The surface covered by the binder comprised the N-terminal stretch of a GreA/GreB family elongation factor from Bacillota and the adjoining helices, where aliphatic side chains lay among several glutamates. All structures and effects on binding described here were inferred by computation, and none was measured.

Target sequence: MTESVLLGELKEALITHLVEVEEQCDVFIEEFFPHPSPEREQAKKKVEEYINTLEGLVQEAHQIKEKGTFPLVIIGSRVELKDLKTNELLVVQLILPLGELPGENGISPLSPLGQALFLKKIGDEIEVEAPGGTFQYRIMGIYYPADR

Starting sequence of the 94-residue minibinder: GPFVLAASFRSEEELALVLREARRQGVLANVLRALEEFFERELREAPPEERARVLAYRELVRRFRREHPDAEVADVDVHVRSIGGDFYVFVQER

Backbone model:
Amino acid sequence: MTESVLLGELKEALITHLVEVEEQCDVFIEEFFPHPSPEREQAKKKVEEYINTLEGLVQEAHQIKEKGTFPLVIIGSRVELKDLKTNELLVVQLILPLGELPGENGISPLSPLGQALFLKKIGDEIEVEAPGGTFQYRIMGIYYPADR
Amino acid sequence: GPFVLAASFRSEEELALVLREARRQGVLANVLRALEEFFERELREAPPEERARVLAYRELVRRFRREHPDAEVADVDVHVRSIGGDFYVFVQER
């Protein structure tokens, strides 16, 4: 057997995620956007754009593995944040809302923080509005799969 | 990983290696069927400059089918995807 054709762990994880997104796309759209609307069409477009993004990451997997840090916040990633007002550090993980027990710091990609982080890069600054006020964070690190 | 086989190819030589591995894993018939179906779809959509390469892959798949007529069908799902000129094959148990 030649290992030249077998997938590495990062590439396998990314393609597994890509296939899951493709297979669940219609179910996801029907659950969260069940009626014809501009919002439904925008959601479909965003899923397509996400699929294209994941394909690009598959192609770059070797370079990503060599660097040891992941370039974009995707679903399933662990993100290290710096609160710009307090200088406190915090760690979150974007987790699909599929009913498994999340880690202690899991957040939904549909939450205000999750939406703000989605597809952002290391060094990006984000602003999140929540009942307790406006929060400002800088992305300090991104890791995928999360336990890396 | 969660797959019986997870592999990629970008040449006929590499495709042959993937097919030999699929045979060792007992999933050759499943992989050949999935690849033939995939390449039939690719040929309907391929621009003229890509057709010769896709046809060559299809002919290699057809050759392996002729060489292994008694390959058993396993209880697996096969996924095939093209990304950036590379083809990906992964097989998981049902």
């Amino acid at each position: 057997m030649t290992e030249s054709v077998l997938l590495g762990e990062l590439k396998e994880a990314l393609i597994t995620h890509l296939v899951e997104v493709e297979e669940q796309c219609d179910v996801f759209i029907e659950e969260f956007f069940p009626h014809p609307s501009p919002e439904r069409e925008q959601a479909k477009k965003k899923v397509e754009e996400y699929i294209n993004t994941l394909e690009g990451l598959v192609q770059e997997a070797h370079q990503i593995k060599e660097k040891g840090t992941f370039p974009l916040v995707i679903i399933g990633s662990r993100v290290e944040l710096k609160d710009l007002k307090t200088n406190e550090l915090l760690v979150v993980q974007l987790i699909l809302p599929l009913g498994e027990l999340p880690g202690e710091n899991g957040i939904s990609p549909l939450s205000p923080l999750g939406q703000a982080l989605f597809l952002k890069k290391i060094g990006d600054e984000i602003e999140v509005e929540a009942p307790g006020g406006t929060f400002q964070y800088r992305i300090m690190g991104i890791y995928y799969p999360a336990d890396r | 990983g969660p797959f019986v086989l997870a592999a990629s190819f970008r040449s006929e030589e590499e495709l042959a290696l993937v097919l030999r591995e699929a045979r060792r894993q007992g999933v050759l018939a499943n992989v050949l069927r999935a690849l033939e179906e995939f390449f039939e779809r690719e040929l309907r959509e391929a621009p003229p400059e890509e057709r010769a390469r896709v046809l060559a892959y299809r002919e290699l798949v057809r050759r392996f089918r002729r060489e292994h007529p008694d390959a058993e069908v396993a209880d697996v799902d096969v996924h095939v995807r093209s990304i950036g000129g590379d083809f990906y094959v992964f097989v998981q148990e049902r």

In the starting design, Ala6 and Ser8 of the binder's first strand formed backbone hydrogen bonds with target Leu7 and Val5, while its first helix touched target Met1 and Val5. Its second and third strands lay across the target helices. Each variant was made from and compared with the running best, initially this design.

The swap S8I, in the first strand, was predicted to weaken binding. Isoleucine kept the backbone hydrogen bond to target Val5 and added packing against Val5 and Leu7, and binder Arg10 gained a hydrogen bond to the backbone of target Ser4. These added contacts did not explain the loss.

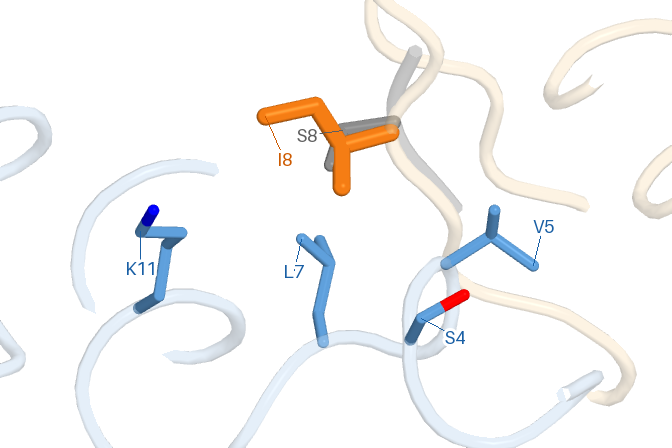
S8I is shown with target Ser4, Val5, Leu7 and Lys11, with the old side chain in gray, the new one in orange and target residues in blue. Throughout, dashed lines are the polar contacts of just the one model drawn; some don't hold up in repeat predictions, and the text doesn't count them.

With E21K, in the first helix, computed binding went down sharply. Binder Glu21 had rested against target Met1, whereas the lysine variant could not be placed reliably on the target. Charge reversal may have been responsible, although the original contact offered no clear reason for so large an effect.

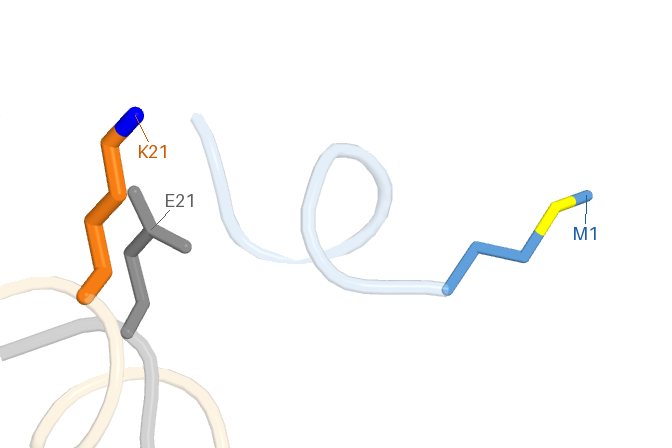
E21K is shown beside target Met1.

A6N, in the first strand, was computed to be unfavorable. Asparagine retained alanine's contacts with target Leu7 and Glu12 and added a hydrogen bond to Glu12, but binder Phe3 lost contact with that glutamate. A larger side chain here may have disturbed neighboring packing by more than a hydrogen bond could repay.

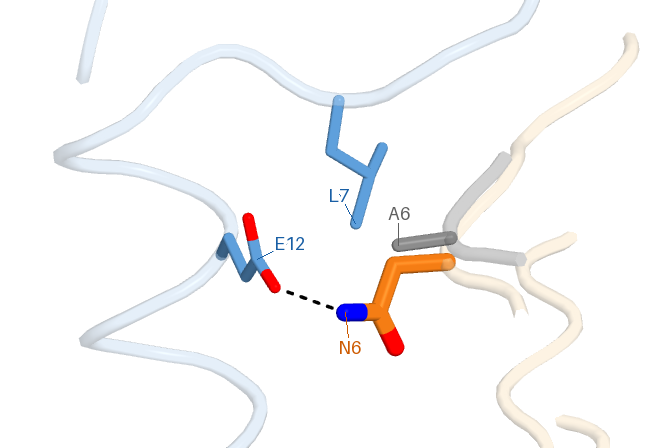
A6N is shown with target Leu7 and Glu12.

The first-helix swap E14Q was predicted to be neutral and was not carried forward. Glutamate and glutamine both lay against target Val5, suggesting that this contact relied on their similar shape and did not need a charge.

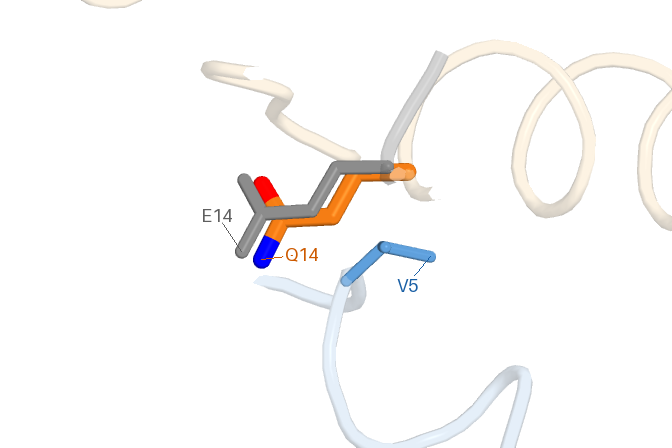
E14Q is shown next to target Val5.

The variant S8L/I83T was predicted to be strongly deleterious. Binder Ser8 had paired with the backbone of target Val5, and Ile83, in the binder's second strand, had leaned against target Glu55 and Gln59. No dependable model of the new complex emerged, and the effect of added bulk at one site could not be separated from that of reduced nonpolar surface at the other.

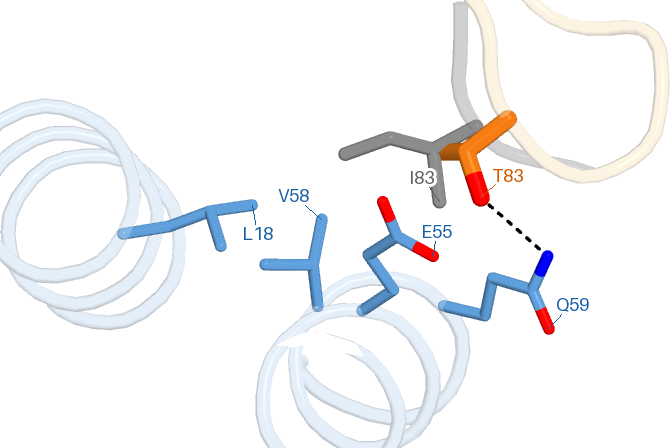
I83T is shown with target Leu18, Glu55, Val58 and Gln59.

V80A, in the second strand, left computed binding essentially unchanged and was not kept. Neither valine nor alanine made a lasting contact with the target, consistent with a side chain directed away from the interface.

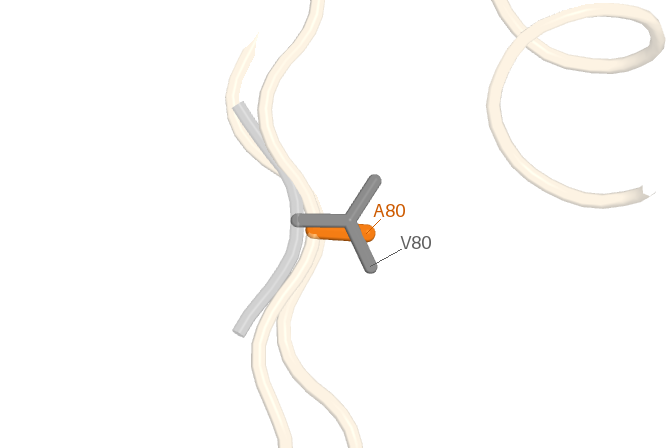
V80A is shown with no target residue near enough to be drawn.

Together, the swaps L5P/R81K were predicted to be damaging. In the second strand, lysine preserved arginine's salt bridges to target Glu22 and Glu55, but its packing moved from target Leu18 to Ile15 and Glu22. In the first strand, proline only grazed target Leu6, as leucine had. Binder Ala7 and Glu21 gained contacts near the target's N-terminus, while binder Phe3 lost target Glu12. Proline lacks an amide hydrogen and often distorts strands, but neither swap could be blamed individually.

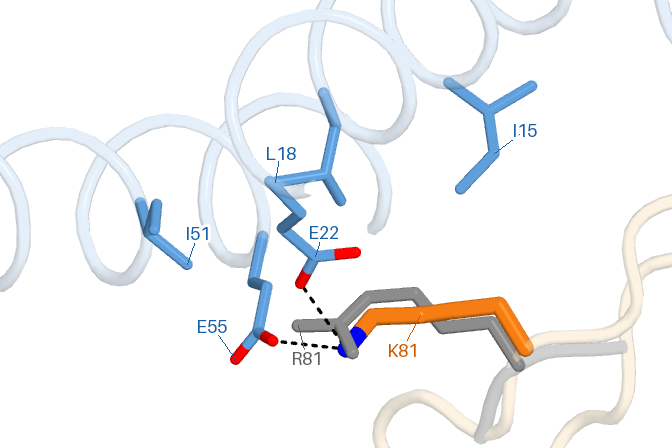
R81K is shown among target Ile15, Leu18, Glu22, Ile51 and Glu55.

For A6W/E21F, computed binding went down steeply. Binder Ala6 had fitted against target Leu7 and Glu12, and binder Glu21 against target Met1, but the variant had no credible bound arrangement. Tryptophan may have crowded the strand pairing, although the loss of Glu21 could also have accounted for the result.

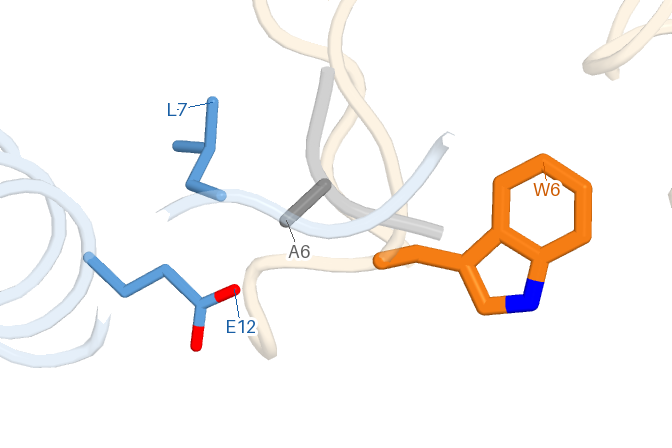
A6W is shown with target Leu7 and Glu12.

F90L, in the third strand, was predicted to strengthen binding greatly and became the running best. Leucine contacted target Ile15, as phenylalanine had, and binder Ala7 gained a contact with target Val5. The smaller aliphatic side chain may have let the sheet settle better against the helix, though the modest change in contacts did not explain the size of the gain.

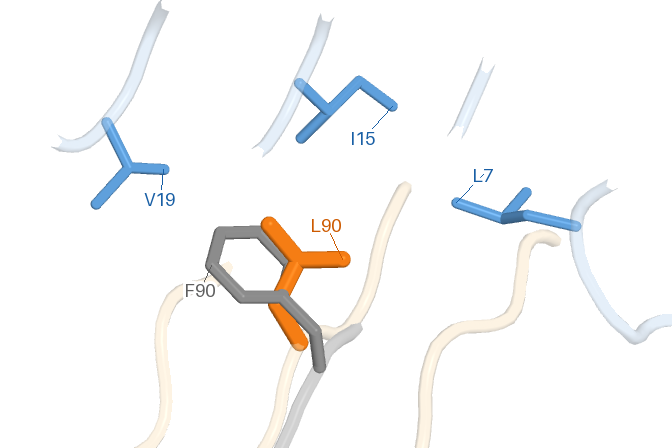
F90L is shown with target Leu7, Ile15 and Val19.

The pair H79R/D86E was computed to be favorable, and both swaps joined F90L in the running best. In the second strand, His79 had touched target Val19 and hydrogen-bonded to target Glu23; arginine kept the former contact and both packed and formed a salt bridge with Glu23. In the third strand, Glu86 made a salt bridge to target Lys11, where the shorter aspartate had no stable partner. Binder Arg81 also gained contact with target Ile15. Both swaps plausibly improved charge pairing, but their shares were not resolved by this variant.

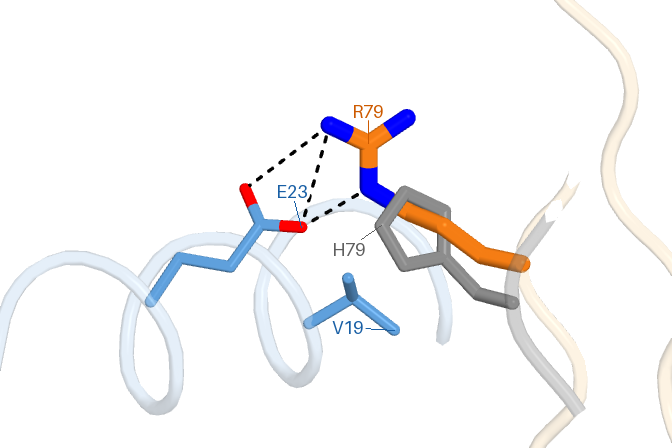
H79R is shown with target Val19 and Glu23.

At the binder's N-terminus, G1Q was predicted to be tolerated without benefit and was not retained. Glycine had only brushed target Glu12, and glutamine made no persistent contact, as might be expected of a loose chain end.

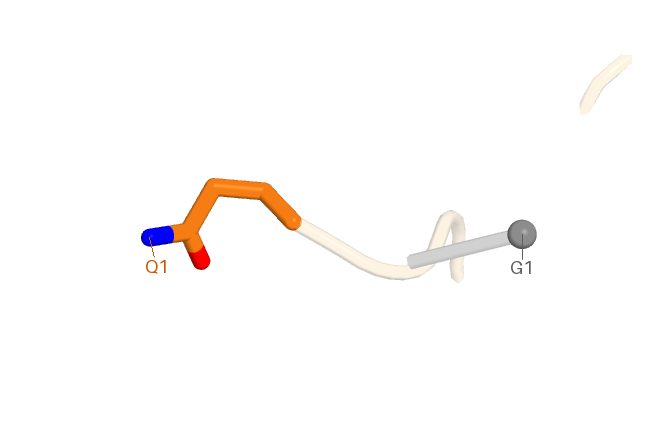
G1Q is shown with the old binder superimposed on the new pose and no target residue close enough to be drawn.

Computed binding stayed about level with G84A/E86A, so the running best was unchanged. Binder Ala84, in a loop, rested against target Gln59, which glycine had scarcely reached, while binder Ala86 gave up the salt bridge to target Lys11. Either that bridge contributed little or the new packing offset its loss.

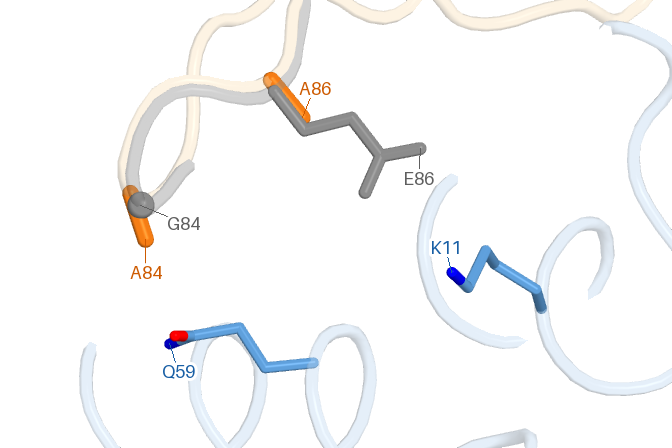
G84A/E86A is shown with target Lys11 and Gln59.

A6E/E86D was predicted to weaken binding. Binder Glu6 kept the backbone hydrogen bond to target Leu7 but brought a negative charge close to target Glu12, which again lost its contact with binder Phe3. Binder Asp86 lacked the salt bridge to target Lys11. Repulsion and crowding at position 6 would agree with the A6N result, but that swap was not isolated.

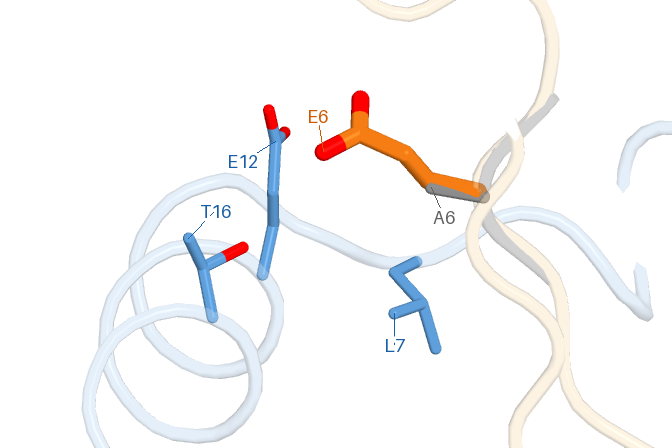
A6E is shown with target Leu7, Glu12 and Thr16.

The single swap E86K was predicted to be deleterious. It replaced the salt bridge to target Lys11 with a close approach of positive charges. Elsewhere, binder Ile83 replaced Arg81 in contact with target Ile15, and binder Leu17 lost target Met1. Because alanine had been tolerated here alongside G84A, repulsion seemed a likelier cause than loss of the bridge alone.

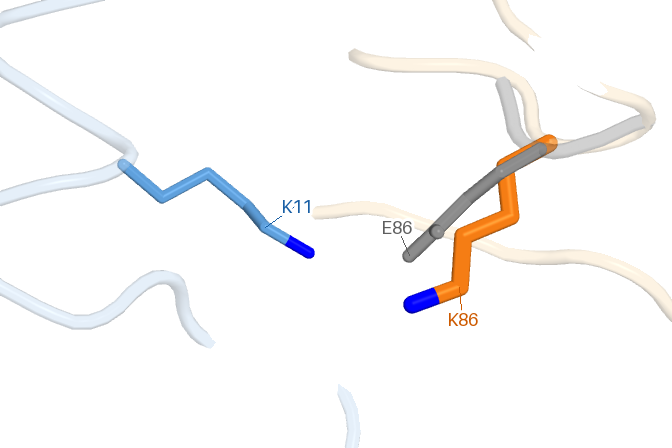
E86K is shown beside target Lys11.

Computed binding went up with F3V, in the binder's N-terminal loop, and the swap was added to the running best. Phenylalanine had touched target Glu12 and Thr16, whereas valine reached only Glu12. Binder Leu90 now extended to target Thr16 and Val19, and binder Tyr88 hydrogen-bonded to target Lys11. Removing the ring may have allowed the third strand to seat more closely, outweighing binder Arg81's loss of target Ile15 and the Glu55 salt bridge, and binder Leu17's loss of target Met1.

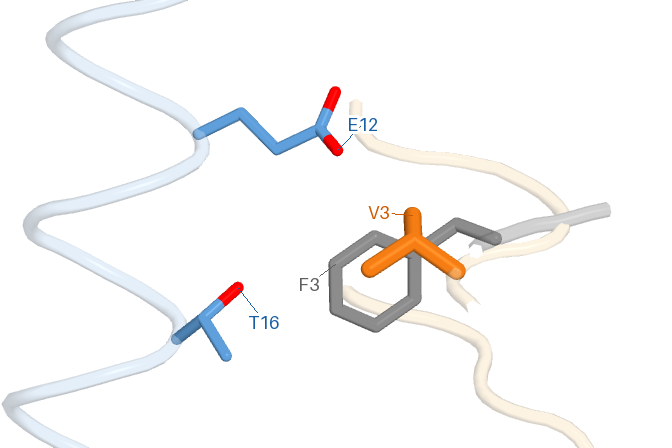
F3V is shown with target Glu12 and Thr16.

I83D, in the second strand, was computed to be unfavorable. Isoleucine had lain against target Glu55, Val58 and Gln59, while aspartate made only a hydrogen bond to Gln59. Binder Arg81 regained its salt bridge to target Glu55 but lost packing against Glu22, and the hydrogen bond from binder Tyr88 shifted from target Lys11 to Gln59. These polar contacts apparently could not replace the lost nonpolar packing.

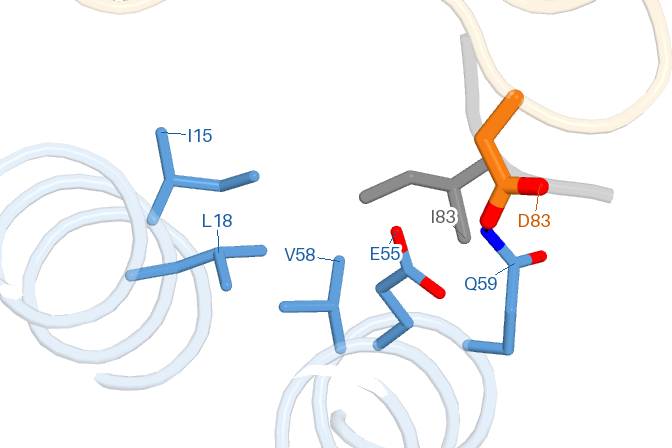
I83D is shown among target Ile15, Leu18, Glu55, Val58 and Gln59.

The best design overall carried F3V/H79R/D86E/F90L and was predicted to bind far more strongly than the starting design, with a confidently modelled interface.

Final sequence: GPVVLAASFRSEEELALVLREARRQGVLANVLRALEEFFERELREAPPEERARVLAYRELVRRFRREHPDAEVADVDVRVRSIGGEFYVLVQER

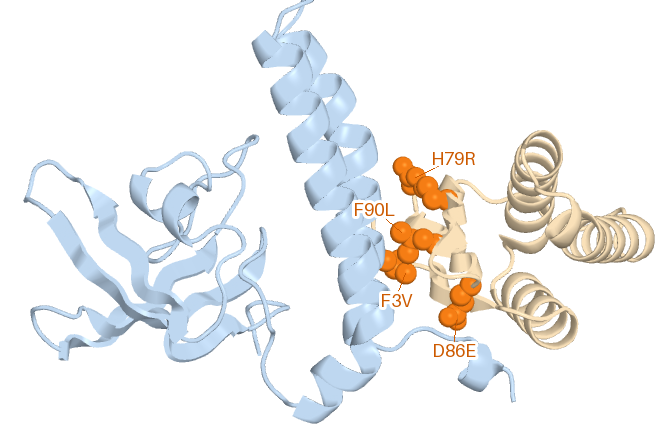
The whole final complex is shown with the target in pale blue, the binder in pale orange and the side chains that differ from the start as orange spheres.

Overall, the predictions favored a binder that paired its backbone with target Val5 and Leu7 through small residues, Ser8 and Ala6, and covered that valine with helix positions 14, 17 and 18. Against the target helices they favored aliphatic side chains of moderate size: binder Leu90 over target Ile15, Thr16 and Val19, binder Val3 beside target Glu12, and binder Ile83 against target Glu55, Val58 and Gln59. Binder Tyr88, which was never varied, spanned target Leu7, Ile15 and Val58. The preferred charge pattern placed binder Arg79 and Arg81 opposite target Glu23 and Glu22, while a glutamate facing target Lys11 appeared optional. The predictions argued against phenylalanine at binder positions 3 and 90, larger residues at 6 and 8, aspartate at 83, and lysine at 21 or 86, and less certainly against proline in the first strand.